Substitutions in a minibinder against a SnoaL-like polyketide cyclase

The target is a SnoaL-like polyketide cyclase from Chitinophaga.

Target sequence: MKPIYMLLLVLHTAGLTHAQTIKKGTMEKNKEVVRKLYEEALNKRHLHLLQDLVSPEYTAIQGVKGPAGFETTLNGILKGFADAHWDVQEYIAEGDKVMVRWKFQGTHTGQFAAYAPTGKAVNNDGLGIYQLKDGKVVTTQVYTDRLSFLQQLGILPKEI

Starting binder sequence: MSLLERAVERFQEENERRVLRQGPSAPVLLIVMRPLNPPDGSQRPYPTPEELREMVRKAREAV

Structure prediction before any mutation:
């Protein structure tokens, strides 16, 4: 390889290595945001953190924007399950996204959606995929085992 | 397949073991684990008990 081509290759390779380091640092920071969301804001009820962790661009169920929208969804859960706890099993960061997998634990002591309190305890599997921009949550995709949830609450039979 | 897609697949496979114990209705569990907050900001409510029964019935008929 001629010296000029060797120099151009080295400079190009150095640029890619720097970009890869920045992307890895961003993924670790994004994972820390989601960790704080679950382990501090949600589990410890440090809800003031939502202003720092959730983007104004975030749109919750029912169309409420920003951290207030996120808190509205959370308050609906806490009304039904005042002792709610997200037992986090795994975090995976990739690109601008973080996956969190949990076991949700709670006792159904209050109104939750259309369901009057049953007094029953649940342990329910869940997975969330969080997209972040500038270190703040902008979108979520949440998967839950809703059939098992309703069966544990006695709303649906064990065999259906 | 991306890391996140593999993680979702593993999660679904772990829950499919429970569904397999309930019979050939494996698609039923996958249906109830769909995203509730899609990226486009649209809202989808949780399935009602009646909708879940219908999803189970349809999945079993497809087998």
């Amino acid at each position: 390889m001629k010296p000029i081509y060797m120099l151009l290759l080295v400079l190009h390779t150095a640029g890619l290595t720097h970009a890869q380091t920045i992307k890895k640092g961003t993924m670790e920071k994004n994972k820390e945001v989601v960790r704080k969301l679950y382990e501090e804001a949600l589990n410890k009820r440090h809800l003031h953190l939502l202003q720092d962790l959730v983007s104004p661009e975030y749109t919750a169920i029912q169309g409420v924007k920003g951290p207030a929208g996120f808190e509205t969804t959370l308050n609906g859960i806490l009304k039904g399950f005042a002792d709610a706890h997200w037992d986090v099993q795994e975090y995976i960061a990739e690109g601008d996204k973080v996956m969190v997998r949990w076991k949700f634990q709670g006792t159904h002591t209050g109104q939750f959606a259309a369901y009057a309190p049953t007094g029953k305890a649940v342990n329910n599997d869940g997975l969330g995929i969080y997209q972040l921009k500038d270190g703040k949550v902008v979108t979520t995709q949440v998967y839950t085992d809703r059939l098992s949830f309703l069966q544990q609450l006695g709303i649906l039979p064990k065999e259906i | 397949m991306s890391l996140l897609e593999r993680a979702v697949e593993r999660f679904q496979e772990e829950n499919e073991r429970r569904v397999l114990r309930q019979g050939p209705s494996a698609p039923v569990l996958l249906i109830v684990m769909r995203p509730l907050n899609p990226p486009d900001g649209s809202q989808r409510p949780y399935p009602t008990p009646e909708e879940l029964r219908e999803m189970v019935r349809k999945a079993r008929e497809a087998v």

Nothing here was measured in an experiment; all structures and binding effects are computational predictions.

Are the binder substitutions Leu4Phe and Arg60Leu deleterious to binding of the target?

Result: Yes, they are predicted to be deleterious. In the parent sequence, Leu4 in the first helix rests against the target's Ile92, Glu94 and Lys97, while Arg60 in the third helix hydrogen-bonds to the backbone of target Ile160. Phenylalanine adds bulk and leucine cannot make that side-chain bond, but the mutant has no reliable modelled placement, so neither can be singled out. The parent stays.

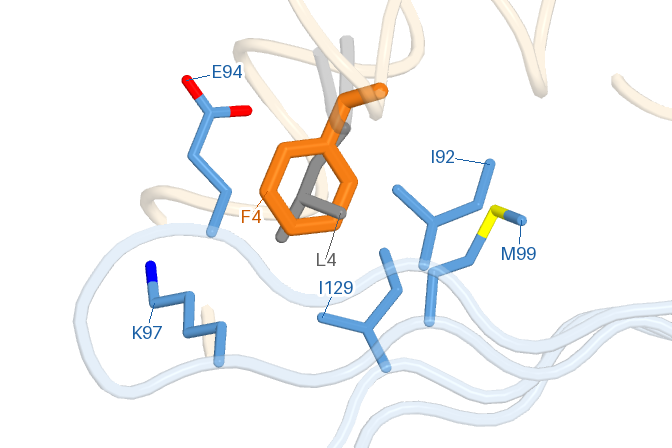
Leu4Phe near target Ile92, Glu94 and Lys97, with the old side chain gray, the new one orange and target residues blue. Throughout, dashed lines are the polar contacts of just the one model drawn; the text goes by what most predictions agree on, which may be fewer bonds.

Does binding rise after Leu36Glu and Arg53Lys?

Result: No, predicted binding stays about flat, and neither is kept. Leu36, in the second helix, makes a backbone hydrogen bond with target Val142, whereas Glu36 only grazes Gln141. Lys53 lies against target Leu156 as arginine did, plausibly because both have a long hydrocarbon stem. Elsewhere, binder Arg10 loses its salt bridge to Glu90 and Leu29 gains contact with Asp145.

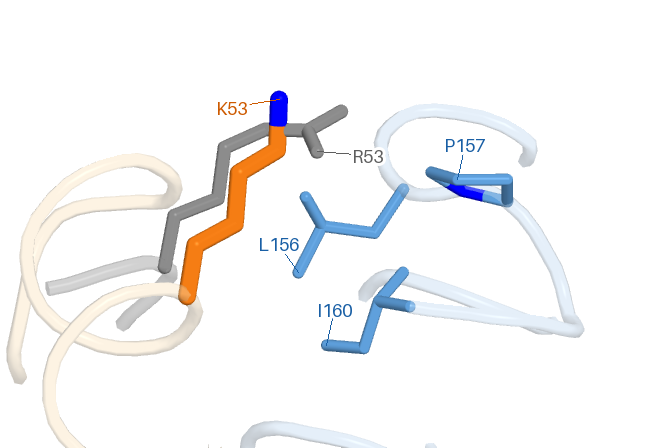
Arg53Lys beside target Leu156, Pro157 and Ile160.

Are Leu4Tyr and Pro49Asn expected to increase the affinity of the binder for the target?

Result: No; a decrease is expected, and the parent stands. Pro49, in the third helix, normally sits against the target's largely hydrophobic Tyr115, Ile155 and Leu156, where polar asparagine may fit poorly. Position 4 again receives an aromatic ring, which may crowd its site. With no dependable model of the complex, either explanation remains possible.

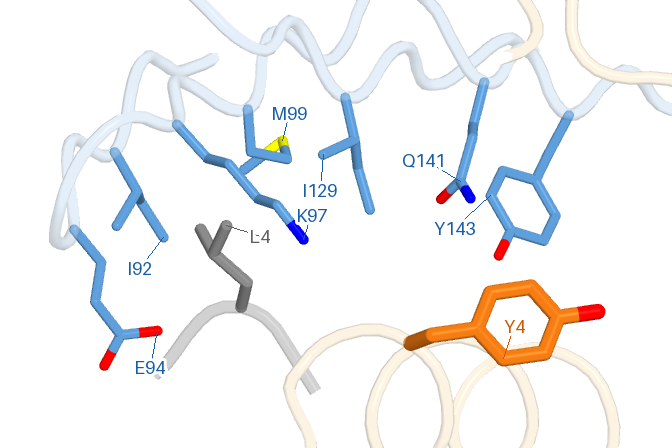
Leu4Tyr overlaid on the parent's pose, near target Ile92, Glu94, Lys97 and Met99.

Would Asn37Arg and Arg60Trp help or hurt the interaction with the target?

Result: They are predicted to hurt, so both are dropped. Asn37, in the binder's long loop, touches target Ile61 and hydrogen-bonds to Thr140. Arginine is much longer and charged, and tryptophan puts a rigid ring where Arg60 reached the target's Ile160 backbone. The mutant's position on the target is uncertain, leaving the cause unresolved.

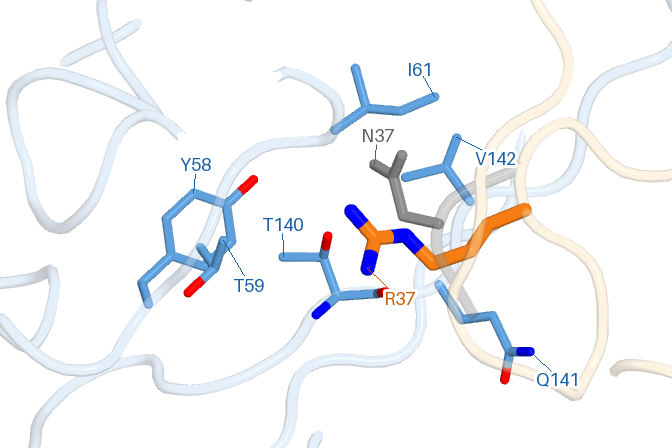
Asn37Arg near target Ile61, Thr140, Gln141 and Val142.

Briefly: Leu4Ile with Asn37Thr, and binding?

Result: Essentially no predicted effect, and the parent is retained. Ile4 keeps leucine's contacts, including the backbone hydrogen bond to target Glu94, and also reaches Met99 and Ile129. Thr37 lets go of target Ile61 but hydrogen-bonds to the Thr140 backbone. Both preserve the general size and character of the original, which may be why they are tolerated.

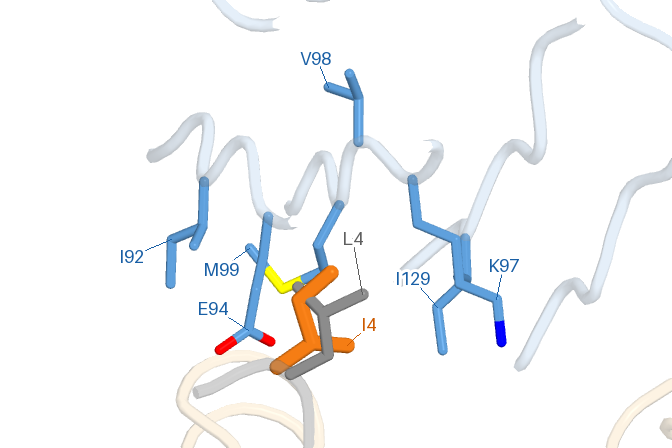
Leu4Ile among target Ile92, Glu94, Lys97, Met99 and Ile129.

Does binding survive Gln43Phe and Tyr46Gln intact?

Result: Yes, it is predicted to stay about the same, and neither loop substitution is adopted. Phe43 still touches target Ile61 but cannot make glutamine's hydrogen bonds to the backbone of Ala60 and Ile61. Gln46 stays against target Arg146, as tyrosine did, and adds a hydrogen bond to Thr144. Losses and gains may cancel, or these bonds may matter little.

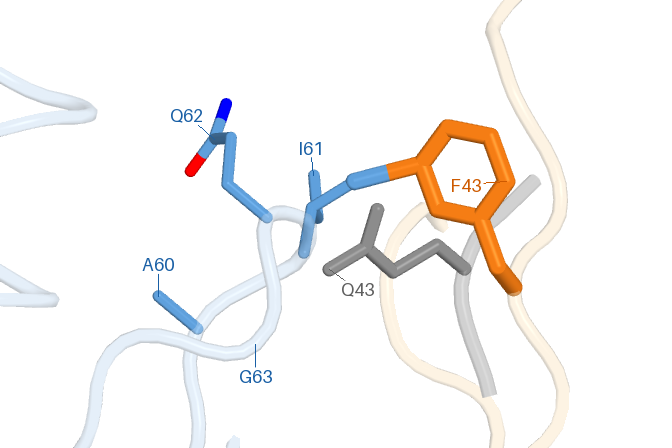
Gln43Phe beside target Ala60, Ile61 and Gln62.

Is Pro47Tyr deleterious to binding of the target?

Result: Yes, the prediction is worse, and proline stays. This loop residue only brushes the target's Tyr115 and Arg146, so lost contacts hardly explain why the mutant cannot be placed reliably. Proline restricts the backbone and may hold the loop in shape, or tyrosine may simply be too large here.

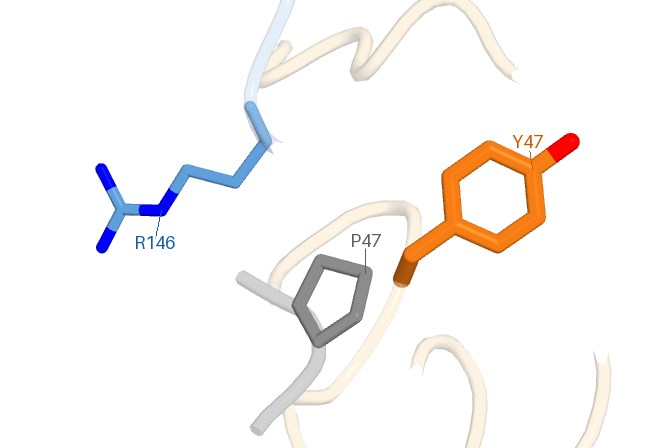
Pro47Tyr overlaid on the parent's pose, near target Arg146.

Does binding rise after Tyr46Glu?

Result: No, computed binding is roughly level, so the parent is unchanged. Glutamate replaces the ring's contact with target Arg146 by a salt bridge. Opposite charges look like a natural match, but burying them costs favorable interactions with water, which may offset the gain.

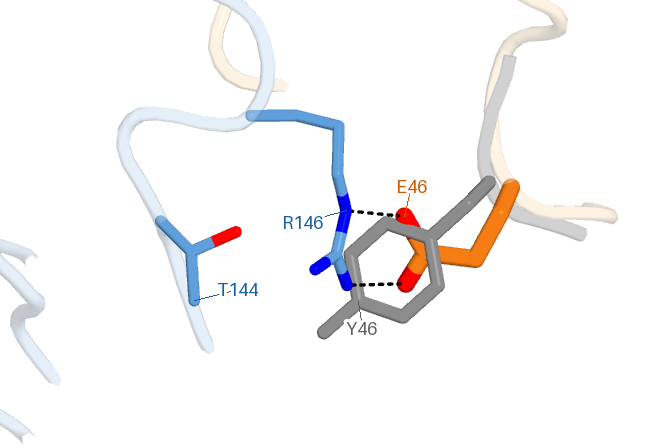
Tyr46Glu beside target Thr144 and Arg146.

Is Gln43Asn expected to increase affinity?

Result: No; little change is expected, and glutamine remains. The shorter amide still touches target Ile61 but loses the hydrogen bonds to the Ala60 and Ile61 backbone. Those bonds also disappeared with Phe43 at no evident cost, suggesting that they are dispensable.

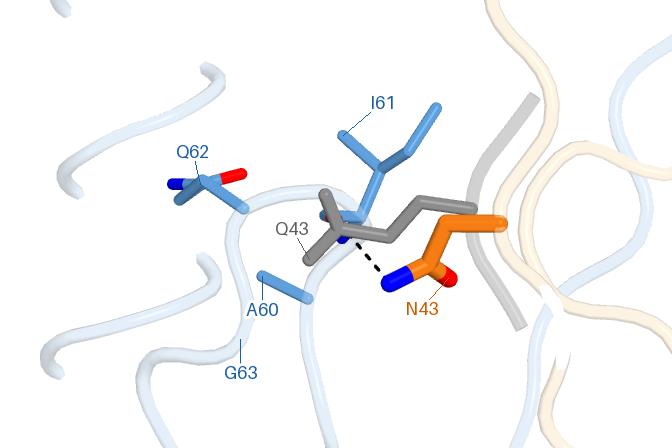
Gln43Asn beside target Ala60, Ile61 and Gln62.

Would Tyr46Trp help or hurt the interaction?

Result: It is predicted to help greatly, and this mutant becomes the parent sequence. Tyrosine leaned only on target Arg146. Tryptophan keeps that contact and nestles among Phe112, Ala113, Tyr115, Phe149 and Leu150. Its broad double ring probably buries hydrophobic surface that tyrosine, glutamine and glutamate did not reach.

The binder's pose also shifts, so the benefit may extend beyond this site. Leu4 gains contact with target Ile129, Val19 meets Leu147, and Ser25 hydrogen-bonds to the Ile160 backbone, while Pro49 draws away from Tyr115 and Ile155.

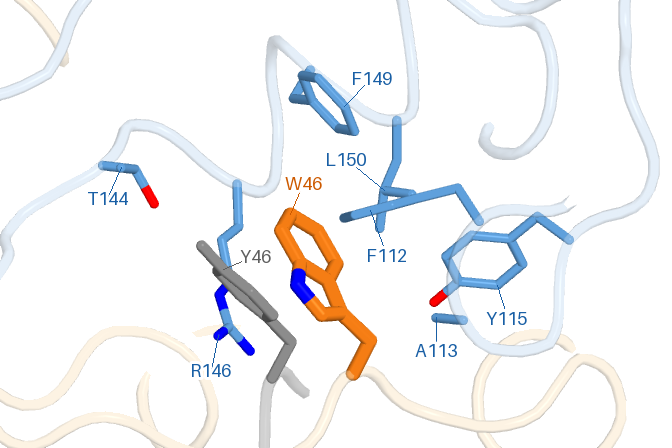
Tyr46Trp among target Phe112, Ala113, Tyr115, Arg146, Phe149 and Leu150.

Briefly: Arg44Gln with Arg60Leu, and binding?

Result: A large predicted improvement, and both join Trp46 in the parent sequence. The local contacts explain little: loop residue 44 keeps its backbone hydrogen bond to target Arg146, and residue 60, which in the shifted pose rests against Ile160, still does so. Glutamine may relieve repulsion near Arg146, and leucine suits a hydrophobic neighbor, but neither is tested alone.

Elsewhere, binder Arg18 leaves the target's Asp125 and like-charged Lys103 and gains contacts with Ser148 and Gln151. Arg60Leu fared poorly alongside Leu4Phe, so either the phenylalanine or the earlier pose may have been the obstacle there.

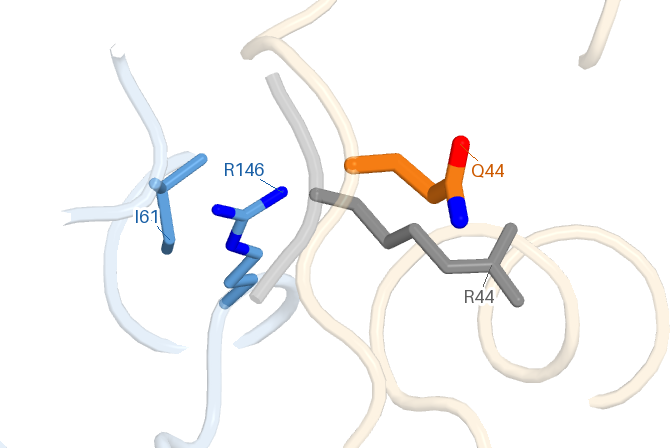
Arg44Gln near target Ile61 and Arg146.

Does binding survive Leu3Phe intact?

Result: No, it is predicted to weaken sharply, and leucine is kept. Leu3, at the start of the first helix, lies against target Ile92 and makes a backbone hydrogen bond to Glu94. No trustworthy pose emerges for the mutant. A rigid ring may not fit while the backbone stays close enough to make that bond.

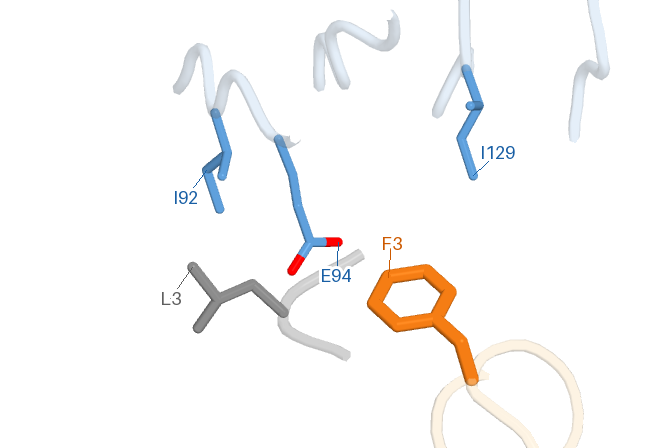
Leu3Phe overlaid on the parent's pose, near target Ile92, Glu94 and Ile129.

Are Arg18Lys and Asn37Ser deleterious to binding?

Result: No, together they are predicted to be neutral, and neither is carried forward. Lys18, in the first helix, keeps the salt bridge to target Asp145 and trades the Ser148 and Gln151 contacts for another to Asp125. In the current parent, Asn37 hydrogen-bonds to target Asp145 and the backbone of Arg146 and Leu147; serine instead bonds to the backbone of Thr144 and Arg146. A small polar residue seems sufficient here.

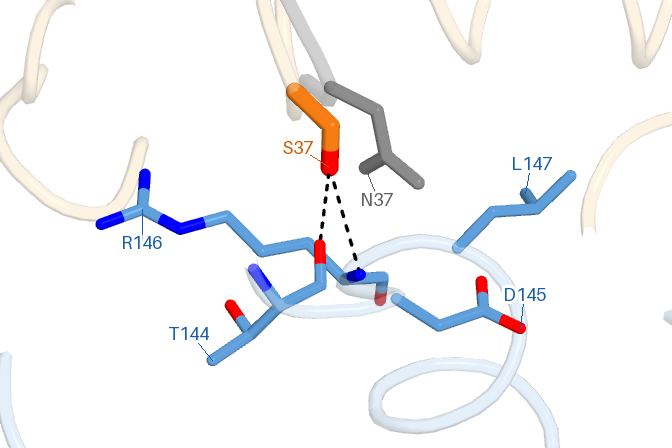
Asn37Ser beside target Thr144, Asp145, Arg146 and Leu147.

Does binding rise after Thr48Val?

Result: No, predicted binding falls steeply, and threonine stays. Thr48 touches target Ala114, a contact that similarly sized valine should manage, yet the mutant cannot be placed with confidence. The contacts do not explain this. Thr48 directly precedes the third helix, so its hydroxyl may cap that helix, which valine cannot do.

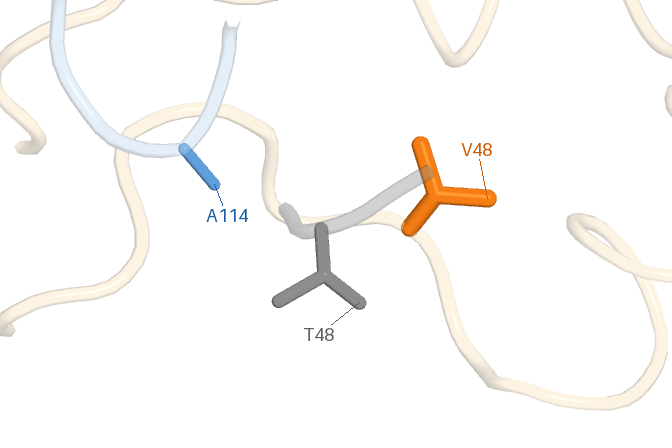
Thr48Val overlaid on the parent's pose, near target Ala114.

Are Gln12His and Pro49Leu expected to increase affinity?

Result: No; little change is expected, and the parent stands. Gln12, in the first helix, only skims target Tyr143, and Pro49 now makes glancing contact with Ala114 and Tyr115. His12 settles against Tyr143 and Leu49 against Tyr115. The closer contacts bring no clear benefit, perhaps because both lie at the edge of the interface.

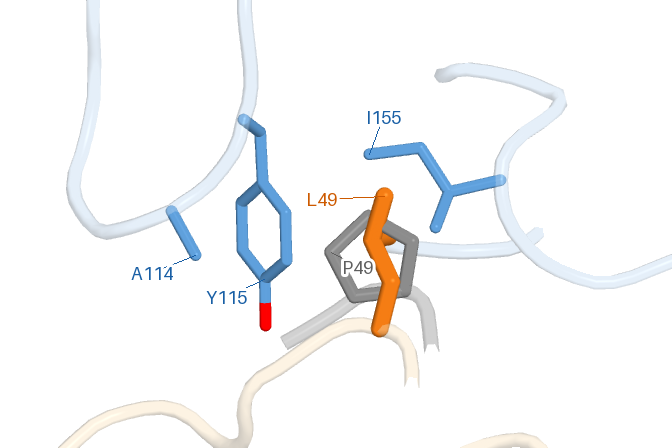
Pro49Leu near target Ala114, Tyr115 and Ile155.

Would Arg18Lys on its own help or hurt?

Result: Neither, really, according to the prediction, so arginine remains. Lysine again forms salt bridges with target Asp125 and Asp145, giving up the Ser148 contact and the hydrogen bond to Gln151. Either positive side chain appears to suit this acidic patch.

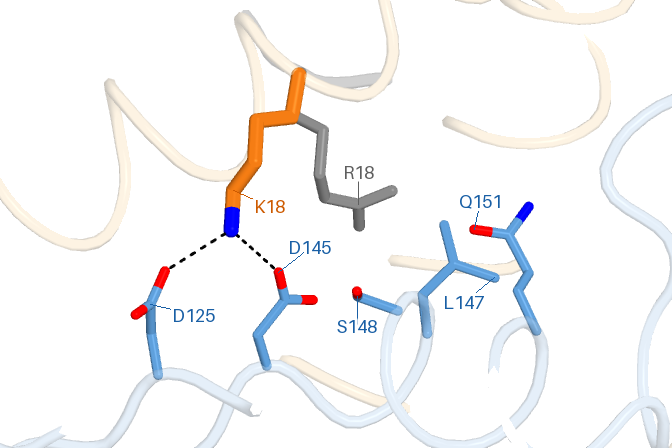
Arg18Lys near target Asp125, Asp145, Ser148 and Gln151.

The best design overall carries Arg44Gln, Tyr46Trp and Arg60Leu. It is predicted to bind far better than the starting sequence, with a confidently modelled interface.

Final binder sequence: MSLLERAVERFQEENERRVLRQGPSAPVLLIVMRPLNPPDGSQQPWPTPEELREMVRKALEAV

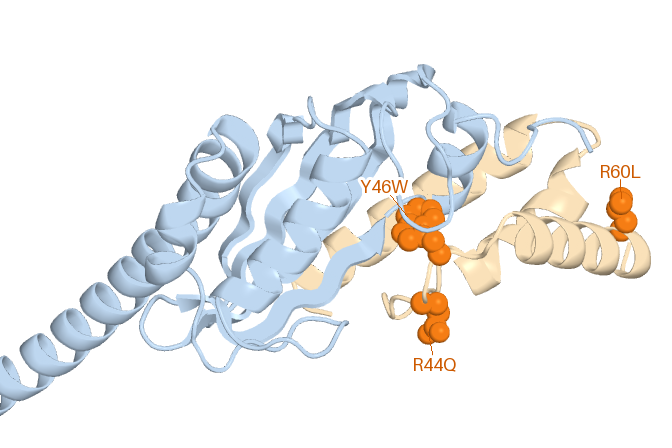
The whole final complex, with the target pale blue, the binder pale orange and the side chains that differ from the start as orange spheres.

Against this target, the predictions most clearly favor tryptophan at binder position 46, filling the hydrophobic site around the target's Phe112, Tyr115, Phe149 and Leu150. They also favor the pairing of a neutral Gln44 near target Arg146 with a hydrophobic Leu60 against Ile160.

In the first helix, they favor aliphatic side chains at positions 3 and 4, beside target Ile92 and with backbone bonds to Glu94. Binder Phe11 covers the strand surface around Leu127 and Tyr143, and either arginine or lysine at 18 pairs with Asp145. In the second helix, Leu29, Met33 and Leu36 surround target Leu147, although their individual contributions are not isolated. A small polar residue at 37 supplies hydrogen bonds to the target backbone.

The predictions favor keeping Pro47 and Thr48 despite their modest contacts, and avoiding phenylalanine at 3. Aromatics at 4, Arg37, Asn49 and Trp60 are also suspect, though each appears only in a paired substitution on the starting design. Extra contacts alone, whether a salt bridge at 46 or a closer fit at 12 and 49, bring no predicted gain.